# Reading a minibinder interface on a DUF2188 domain, change by change

The target is a bacterial DUF2188 domain-containing protein, shown here as what may be a single domain of it: MPWNKNDYPDAMKNLNKEVKEKAIEIANSLVEDGYEEGRAIPIAIDEAEKIGNTKNDEIYQLINQNDQWAIKKEGAERASKTFETKEEALKYGDELLAKKQIQLKVYKKDGALERTKKYSEK

The binder is an 89-residue minibinder, and its starting sequence is: SLSKAEEEELEFRVNLNMLRARLRLEERIAERGLRLSKRQIERIEDHMQERIVPFSRRNLSLPMREFRRRFRMILSEVVDDAIRKVLAE

The predicted pose of the binder on its target:
Amino acid sequence: MPWNKNDYPDAMKNLNKEVKEKAIEIANSLVEDGYEEGRAIPIAIDEAEKIGNTKNDEIYQLINQNDQWAIKKEGAERASKTFETKEEALKYGDELLAKKQIQLKVYKKDGALERTKKYSEK
Amino acid sequence: SLSKAEEEELEFRVNLNMLRARLRLEERIAERGLRLSKRQIERIEDHMQERIVPFSRRNLSLPMREFRRRFRMILSEVVDDAIRKVLAE
């Protein structure tokens, strides 16, 4: 690991602590993959800033409950809407993604995370 | 089921593998002169994520070094298969 919290590239000096720590971790991983430092550092900063910029996005979950598919805001007790099929729920979720800056976490029937969808303009 | 700490680690590892895949996709686009719409790129990324999330979950217990090594072995296939699926549609 070439970098750490006490010895990091000058390009990262003005990043806040959380973003800087992520950028360091990403840059180290890219260098270990074989990327040159001059390429890895800008990519890592950009990716870490994207993570920080979407940190406050509202998160919605597409989950299976009681043999139905539901879209609910994370932390809510009740679903915003329920559907008989996952396809119907995904269609509604895509409409939300087109209208709002949110993240949609899509879960399998067994409760495992399948993927996260984000607002496409980003 | 995963603990909160394991879920956060999984999310980070998925994000890293998706970053690797996006970088390889950029290389493929340049190499092949592909002209992809925004929607095609989004669909390619969806296909890549459908492979990357289960891979990352299955291998979550591995040390990061071995996790990265295993993903490197399938990275090109994940990207090339996703491109092929979208171009065939």
């Amino acid at each position: 690991m070439p970098w750490n919290k006490n010895d990091y590239p000058d390009a990262m000096k003005n990043l806040n602590k959380e973003v800087k720590e992520k950028a360091i971790e990403i840059a180290n991983s890219l260098v270990e993959d074989g990327y040159e430092e001059g390429r890895a550092i800008p990519i890592a900063i950009d990716e870490a800033e994207k993570i920080g910029n979407t940190k406050n996005d509202e998160i919605y979950q597409l989950i299976n409950q009681n043999d139905q598919w539901a879209i609910k805001k994370e932390g809510a007790e009740r679903a915003s809407k329920t559907f008989e099929t996952k396809e119907e729920a995904l269609k509604y979720g895509d409409e939300l993604l087109a209208k709002k800056q949110i993240q949609l976490k899509v879960y399998k029937k067994d409760g495992a995370l399948e993927r996260t969808k984000k607002y496409s303009e980003k | 089921s995963l603990s909160k700490a394991e879920e956060e680690e999984l999310e980070f590892r998925v994000n890293l593998n998706m970053l690797r895949a996006r970088l390889r996709l950029e290389e493929r686009i340049a190499e092949r002169g592909l002209r992809l719409s925004k929607r095609q790129i989004e669909r390619i990324e969806d296909h890549m994520q459908e492979r990357i999330v289960p891979f990352s979950r299955r291998n979550l217990s591995l040390p990061m070094r071995e996790f990265r090594r295993r993903f490197r072995m399938i990275l090109s296939e994940v990207v090339d298969d996703a491109i092929r699926k979208v171009l065939a549609e």

The target surface facing the binder is built mostly from helices, with Y35 in a loop. Greasy side chains (I26, L30, I43, I51) sit among acids (E25, E32, D33, D46, E47) and bases (K22, R39, K50, K99). The binder's helix 1 supplies most of the starting contacts: F12, L16, L19 and L23 cover the greasy patches, while R20 and R22 pair with target D33 and E47. Helix 2 reaches the target's 112–116 stretch through Q49, E50, V53 and R57, and R68 on helix 3 pairs with target E32.

Every structure and every outcome below is computed; nothing has been tested at the bench, so whether any of these designs binds is unknown.

## 1. L23E and R72Q

This variant changes L23 on helix 1 to glutamate and R72 on helix 3 to glutamine. It is predicted to destabilize the complex strongly, and the starting design stays the best so far. L23 rests against target Y35 and I43, while R72 only grazes E32 and D33. With both changes, the model no longer places the binder with confidence. A likely reason is that E23 puts a charge where a greasy side chain had been, though R72Q changes too.

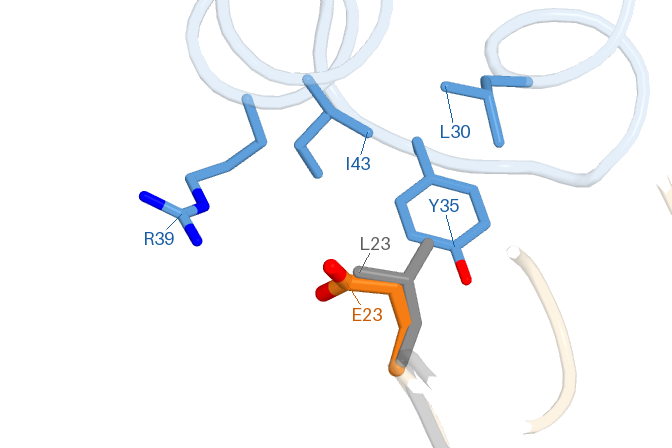
Close-up of L23E with target residues L30, Y35, R39 and I43; the old side chain is gray, the new one orange and the target blue. Here and below, any dashes link polar atoms that lie close in one sampled model; the description keeps to bonds found in a majority of the models.

## 2. L16W, R20I and R22D

Three helix 1 positions change together: L16 to tryptophan, R20 to isoleucine and R22 to aspartate. The variant is predicted to destabilize the complex by a large margin, and it is not carried forward. Before, L16 covers target I26 and S29, R20 hydrogen-bonds S29 and pairs with D33, and R22 pairs with E47. No trustworthy placement remains afterwards. Losing two positive charges opposite target acids probably hurts, but the three changes can't be separated.

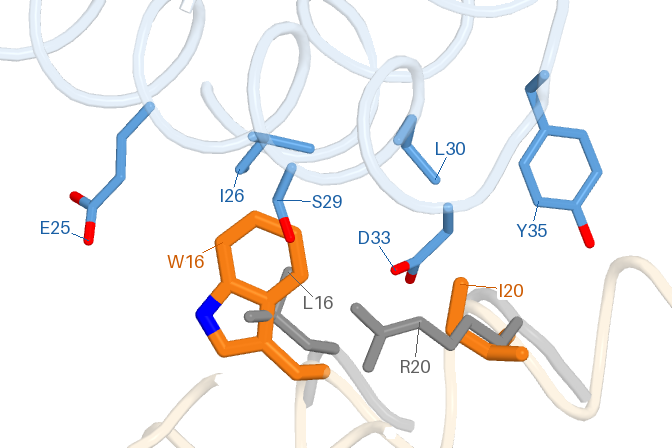
Close-up of L16W and R20I with target residues E25, I26, S29, L30, D33 and Y35.

## 3. L23M, Q49R and V53Y

Here L23 becomes methionine, and on helix 2 Q49 becomes arginine and V53 tyrosine. The complex is predicted to be plainly destabilized, so the starting design is kept. M23 actually touches more of the target than L23 did, adding L30 and R39, with a hydrogen bond from its own backbone to R39. Y53 still rests on E114. R49 keeps its contact with target R115 but loses the hydrogen bond to the backbone of T116. One plausible cost is that R49 brings a positive charge up to another one.

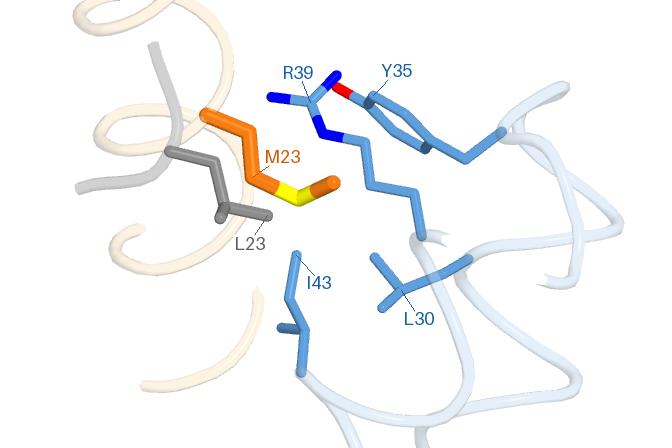
Close-up of L23M with target residues L30, Y35, R39 and I43.

## 4. D46E and E50R

Both changes fall on helix 2: binder D46 becomes glutamate and E50 becomes arginine. The complex is predicted to be neither stabilized nor destabilized to any clear degree, and the best design so far stands. E50 had paired with target R115; R50 merely brushes A98, as expected when a negative charge turns positive. E46 is as peripheral as D46 was, and L23 loses its contact with I43. The contacts don't show what offsets these losses.

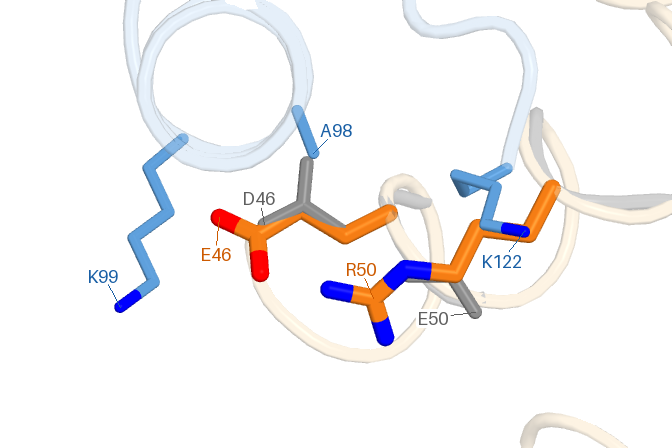
Close-up of D46E and E50R, the old binder laid onto the new pose, with target residues A98, K99 and K122.

## 5. Q49H and R72N

Q49 on helix 2 becomes histidine and R72 on helix 3 becomes asparagine. Stability is predicted to be about the same, and the variant is not adopted. H49 still rests against target R115 but gives up the hydrogen bond to the backbone of T116. N72 gains one to D33, and binder E11 and D46 form new salt bridges with K118 and R115. Gains and losses may simply balance.

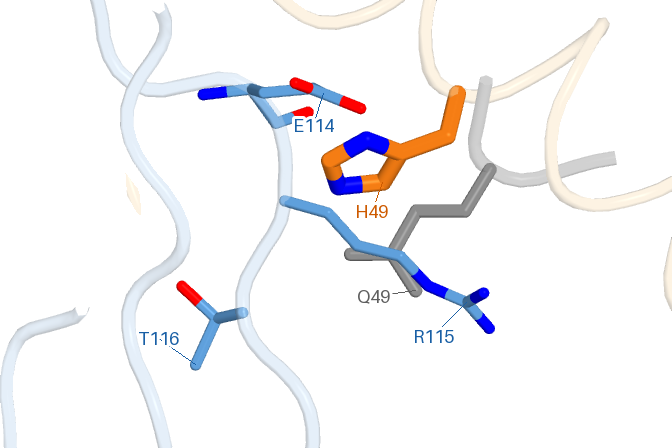
Close-up of Q49H with target residues E114, R115 and T116.

## 6. L19E and E42Q

L19 on helix 1 becomes glutamate, and E42 on helix 2 becomes glutamine. A large destabilization of the complex is predicted, leaving the best design so far unchanged. L19 lies against target L30, I43 and E47; E42 only skims S120. Afterwards the model finds no reliable pose. The likelier culprit is E19, which sets a negative charge among greasy residues and beside target E47, but the pairing with E42Q leaves this unproven.

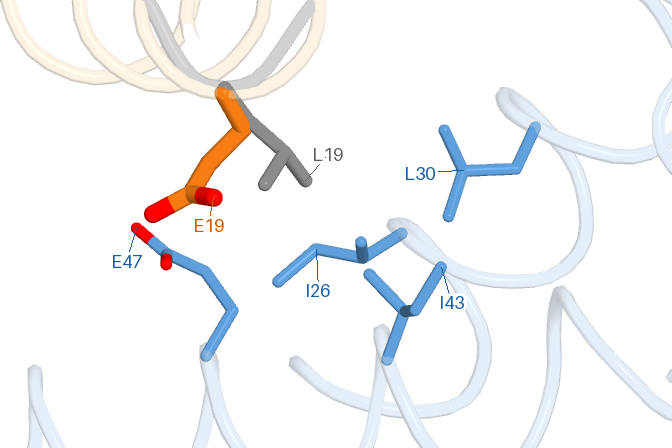
Close-up of L19E, the variant laid onto the earlier design's pose, with target residues I26, L30, I43 and E47.

## 7. R22H and Q49M

R22 on helix 1 becomes histidine, while Q49 on helix 2 becomes methionine. This variant is predicted to destabilize the complex, and it is dropped. R22's salt bridge with target E47 disappears, as do Q49's contacts with R115 and T116; neither new side chain holds a steady contact. Histidine is shorter than arginine and less reliably charged, which may explain the lost pairing.

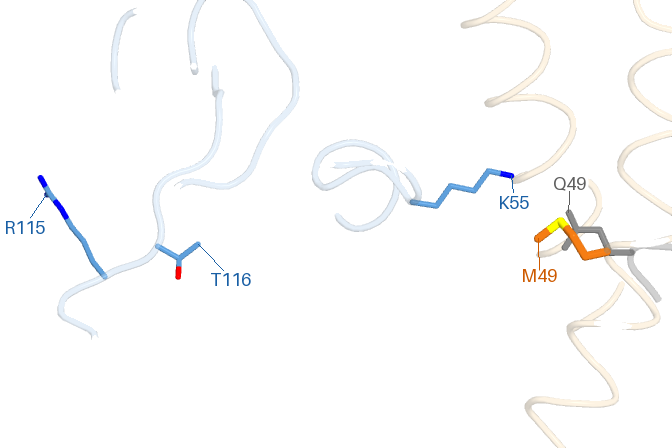
Close-up of Q49M with target residues K55, R115 and T116.

## 8. L23Y and R57Q

In this variant L23 becomes tyrosine and R57, on helix 2, becomes glutamine. It is predicted to destabilize the complex strongly, and the starting design remains the reference. L23 had touched target Y35 and I43; R57 had covered A112 and hydrogen-bonded the backbone of L113. No confident arrangement survives. Tyrosine's larger ring may not fit the space leucine fills, though R57Q could contribute.

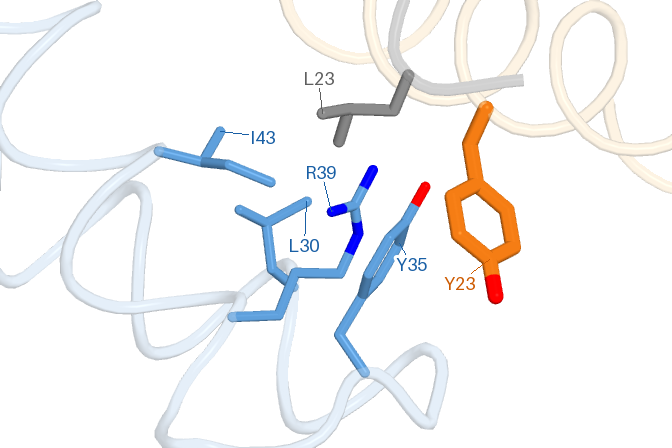
Close-up of L23Y with target residues L30, Y35, R39 and I43.

## 9. F12M and R57K

F12 on helix 1 becomes methionine and R57 on helix 2 becomes lysine. No real change in stability is predicted, and the best design so far is retained. F12 spans target K22, E25 and I26, whereas M12 keeps only E25. K57 loses R57's contacts with A112 and L113 altogether. Binder D46 now pairs with target R115, which may make up part of the loss.

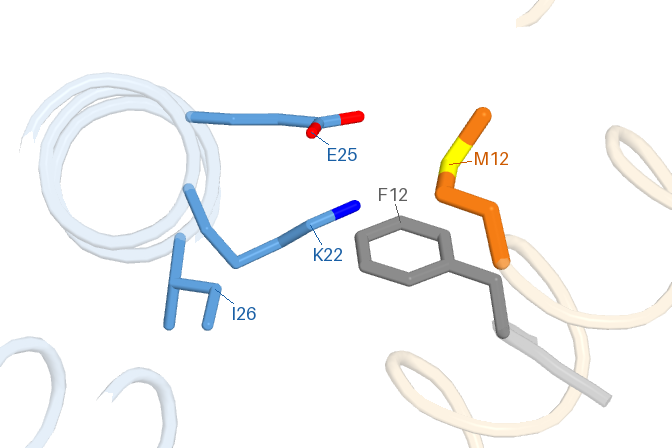
Close-up of F12M with target residues K22, E25 and I26.

## 10. N15S and V53I

N15 on helix 1 becomes serine and V53 on helix 2 becomes isoleucine. The variant is predicted to stabilize the complex, and both changes are carried forward. N15 had no steady partner; S15 lightly touches target E47, I51 and K118. I53 moves its contact from E114 to R115, which also gains a salt bridge from binder D46, while L23 lets go of I43. The new salt bridge is a plausible source of the gain, but nothing isolates it.

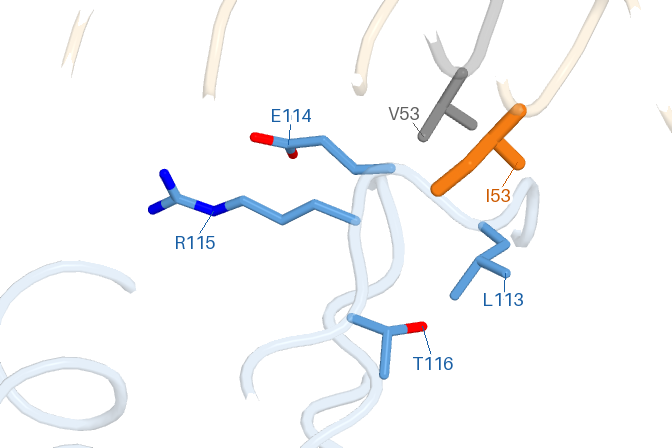
Close-up of V53I with target residues L113, E114, R115 and T116.

## 11. R20M, R22A and R68L

Three arginines go: R20 becomes methionine, R22 alanine and R68, on helix 3, leucine. The complex is predicted to be strongly destabilized, and the design with S15 and I53 stays the best so far. M20 still lies against target D33 but can't pair with it, A22 leaves E47 without a partner, and L68 swaps a salt bridge with E32 for contact with S29. The shared loss is positive charge facing target acids, the probable reason for the drop.

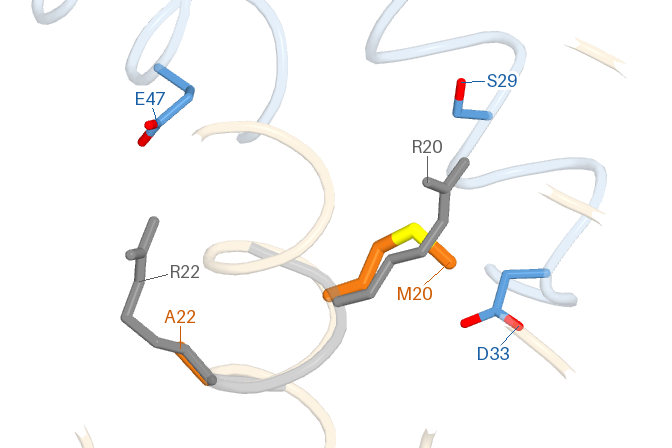
Close-up of R20M and R22A with target residues S29, D33 and E47.

## 12. F12D, D46Q and R68N

F12 becomes aspartate, binder D46 glutamine and R68 asparagine. Predicted stability stays about level, and the changes are not kept. F12's broad contact with target K22, E25, I26 and I51 gives way to a salt bridge between D12 and K22. Q46 replaces a salt bridge to R115 with a hydrogen bond to E114, and N68 loses E32. L23 regains I43, which may help offset the losses.

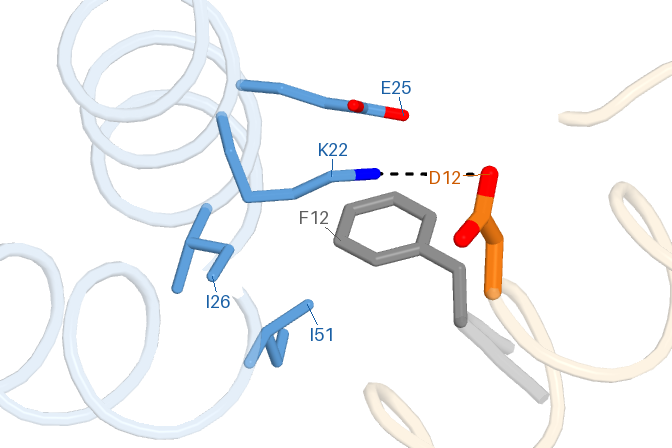
Close-up of F12D with target residues K22, E25, I26 and I51.

## 13. K4I, L19P and R20H

All three changes are on helix 1: K4 to isoleucine, L19 to proline and R20 to histidine. The result is predicted to stabilize the complex, and it becomes the best design so far. I4, like K4, touches nothing steadily, and P19 keeps L19's contacts with target L30, I43 and E47. H20 hydrogen-bonds both S29 and D33 and also rests on L30, a mix that suits a ring both polar and aromatic. L23 touches I43 again, while helix 2 loses its contacts with R115. Which change matters most is unresolved.

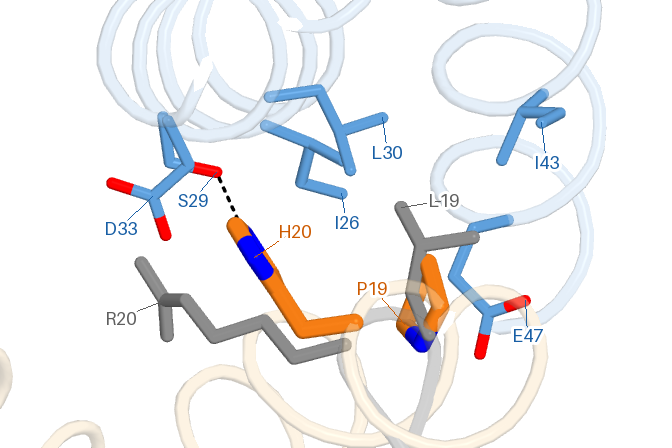
Close-up of L19P and R20H, the old binder laid onto the new pose, with target residues I26, S29, L30, D33, I43 and E47.

## 14. E8I, E11Y and E27D

Three helix 1 glutamates change: E8 to isoleucine, E11 to tyrosine and E27 to aspartate. Together they are predicted to destabilize the complex, so the previous design is kept. I8 now lies on target K99, Y11 covers I51, and D27 trades a hydrogen bond with Y35 for a salt bridge with R39. The binder shifts, and F12 comes away from I26. On paper the contacts look richer, so they don't explain the decline.

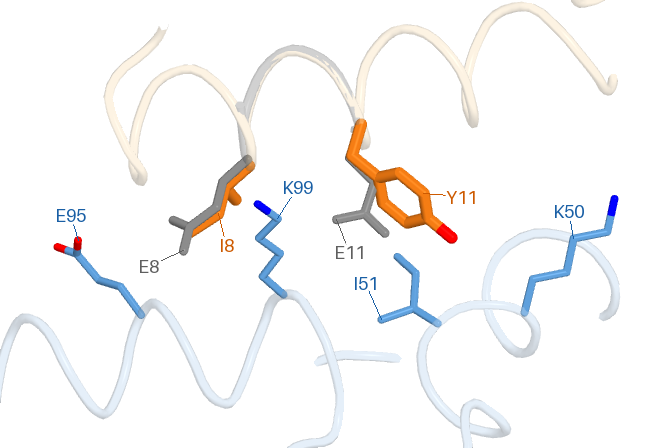
Close-up of E11Y and E8I, the old binder laid onto the new pose, with target residues K50, I51, E95 and K99.

## 15. R22F, E27I and R68Y

R22 becomes phenylalanine, E27 isoleucine and R68 tyrosine. A large loss of stability is predicted, and none of the three is adopted. R22 had paired with target E47, E27 had hydrogen-bonded Y35, and R68 had paired with E32 and D33 while its side chain bonded the backbone of S29. The model can't settle on a pose without them. Removing two positive charges that face acids is a reasonable explanation.

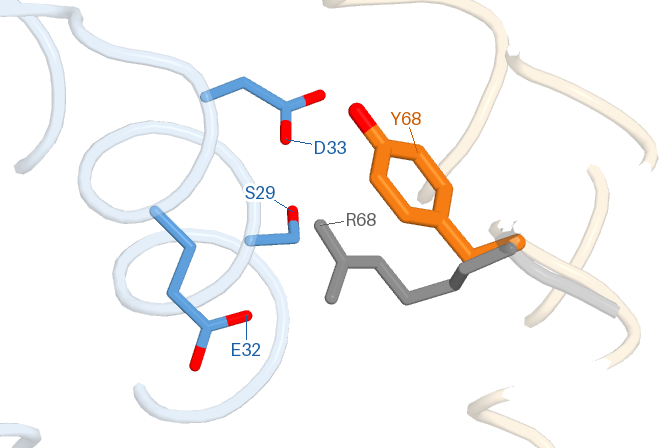
Close-up of R68Y, the variant laid onto the earlier design's pose, with target residues S29, E32 and D33.

## 16. N17S and P19G

N17 becomes serine and P19 becomes glycine, both on helix 1. This variant is predicted to stabilize the complex and replaces the best design so far. Position 17 touches nothing before or after. G19 only skims target L30, I43 and E47, which P19 had covered. As the binder shifts, R22 reaches I43 and pairs with target D46, and L23 gains L30. Glycine's small size may allow this closer approach, though N17S came along too.

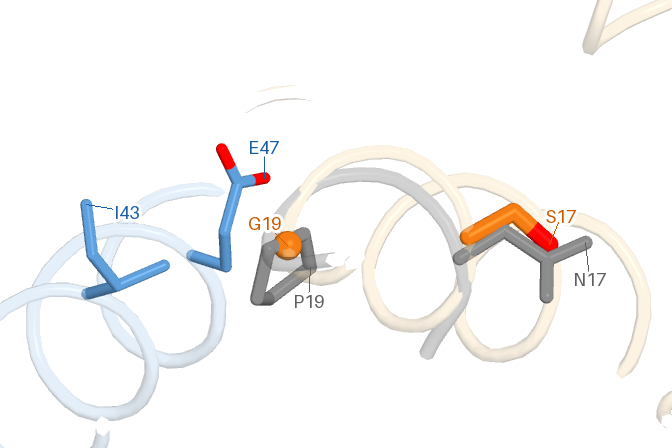
Close-up of P19G and N17S, the old binder laid onto the new pose, with target residues I43 and E47.

## 17. S15A and H20S

S15 becomes alanine and H20 becomes serine. The pair is predicted to destabilize the complex strongly, and the design with G19 and H20 is retained. A15 keeps target I51 but loses E47. S20 merely grazes L30, D33 and Y35, where H20 had hydrogen-bonded S29 and D33. Serine is polar but probably too short to replace histidine's reach.

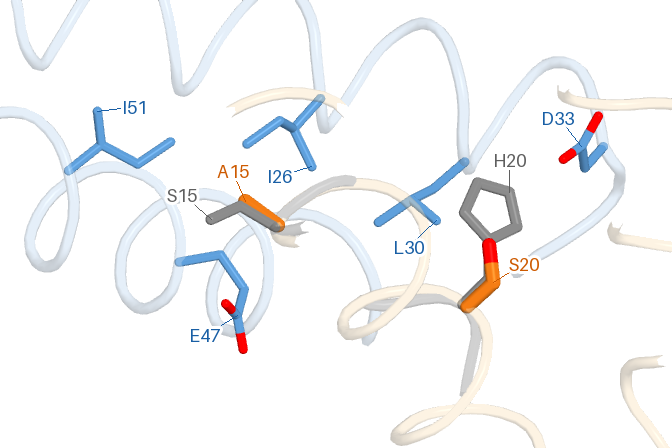
Close-up of H20S and S15A, the old binder laid onto the new pose, with target residues I26, L30, D33, E47 and I51.

## 18. E8S and E26W

E8 becomes serine and E26 tryptophan, both on helix 1. The complex is predicted to be destabilized, and the changes are set aside. E8 had paired with target K99 and E26 with R39. S8 finds no steady partner, and W26 lies on R39 without a salt bridge. Losing two negative charges opposite target bases fits the result.

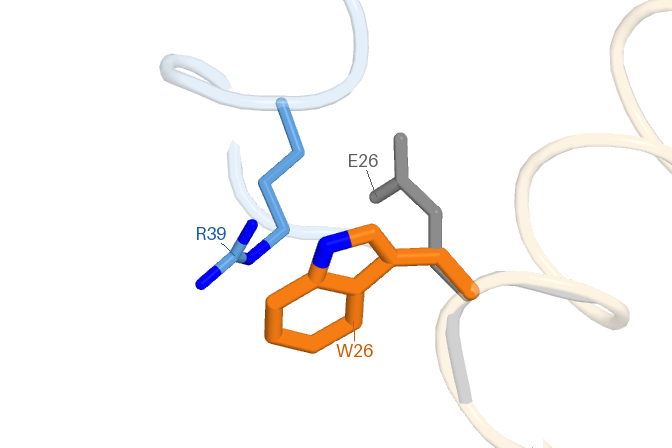
Close-up of E26W, the old binder laid onto the new pose, with target residue R39.

## 19. G19Q and H20T

G19 becomes glutamine and H20 threonine, next to each other on helix 1. The variant is predicted to destabilize the complex by a large margin, so it is not carried forward. G19 had barely met target L30, I43 and E47, while H20 had held S29 and D33. No dependable pose remains. Q19 adds polar bulk beside greasy residues, and T20 lacks histidine's ring; either could be responsible.

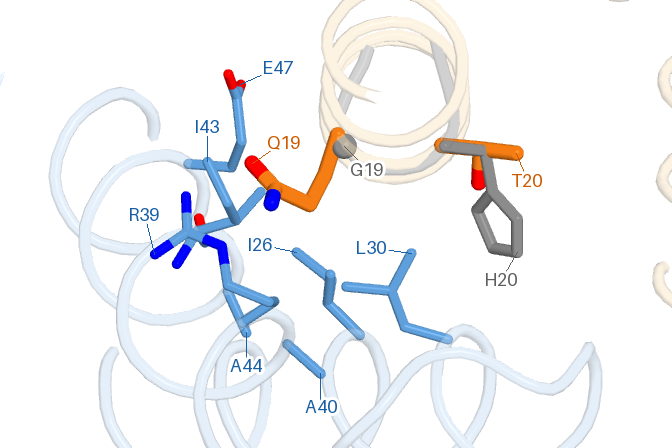
Close-up of H20T and G19Q, the variant laid onto the earlier design's pose, with target residues I26, L30, R39, A40, I43, A44 and E47.

## The final design

The best design overall is the variant with N17S and P19G, which also carries K4I, N15S, R20H and V53I. It is predicted to be far more stable in complex than the starting design. Its sequence is: SLSIAEEEELEFRVSLSMGHARLRLEERIAERGLRLSKRQIERIEDHMQERIIPFSRRNLSLPMREFRRRFRMILSEVVDDAIRKVLAE

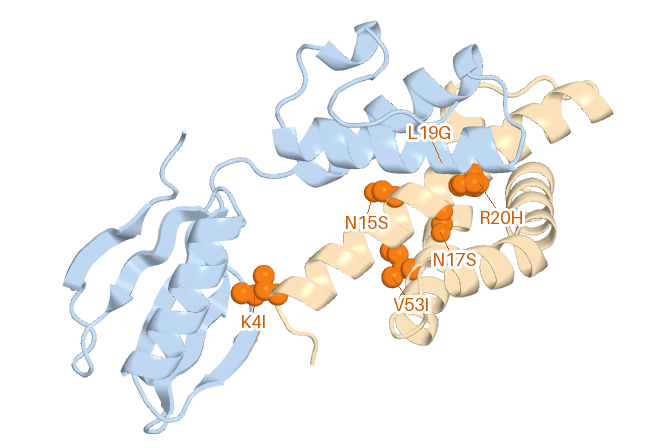
The whole final complex, with the target pale blue, the binder pale orange and the side chains that differ from the start shown as orange spheres.

## What this target wants from a binder

The predictions favor a binder that works mainly through helix 1, with support from helix 3. At position 23 they favor leucine, against target L30, Y35, R39 and I43; glutamate, tyrosine and methionine all appear in poorer variants, even though methionine makes plenty of contacts. L16 serves the nearby I26 and S29, and its one replacement, tryptophan, belongs to a failed combination.

Position 20 calls for a side chain that can reach S29 and D33. Histidine does this in the best design and arginine did it at the start, while isoleucine, methionine, serine and threonine all sit in strongly destabilized variants. R22 is best left as arginine, facing target D46 and E47: every replacement tried accompanies a predicted loss, though never alone.

Position 19 favors something nonpolar and, in the end, small. Proline and glycine occur in the improved variants, glutamate and glutamine in the failures. Along the same helix, E8 and E26 suit the basic K99 and R39, and S15 sits well by E47 and I51, although each was tested only alongside other changes.

On helix 3, R68 answers E32 and D33. Leucine and tyrosine there coincide with large losses, but asparagine was tolerated in one combination, so the case is less firm. F12 is also forgiving, since methionine and aspartate each left the prediction about level.

Contacts from helix 2 to target R115 and its neighbors seem less decisive: several vanished without a predicted penalty, and the best design does without them. What to avoid is stripping positive charge from the side facing target acids, placing acidic or polar bulk against L30 and I43, and judging a change by its number of contacts alone.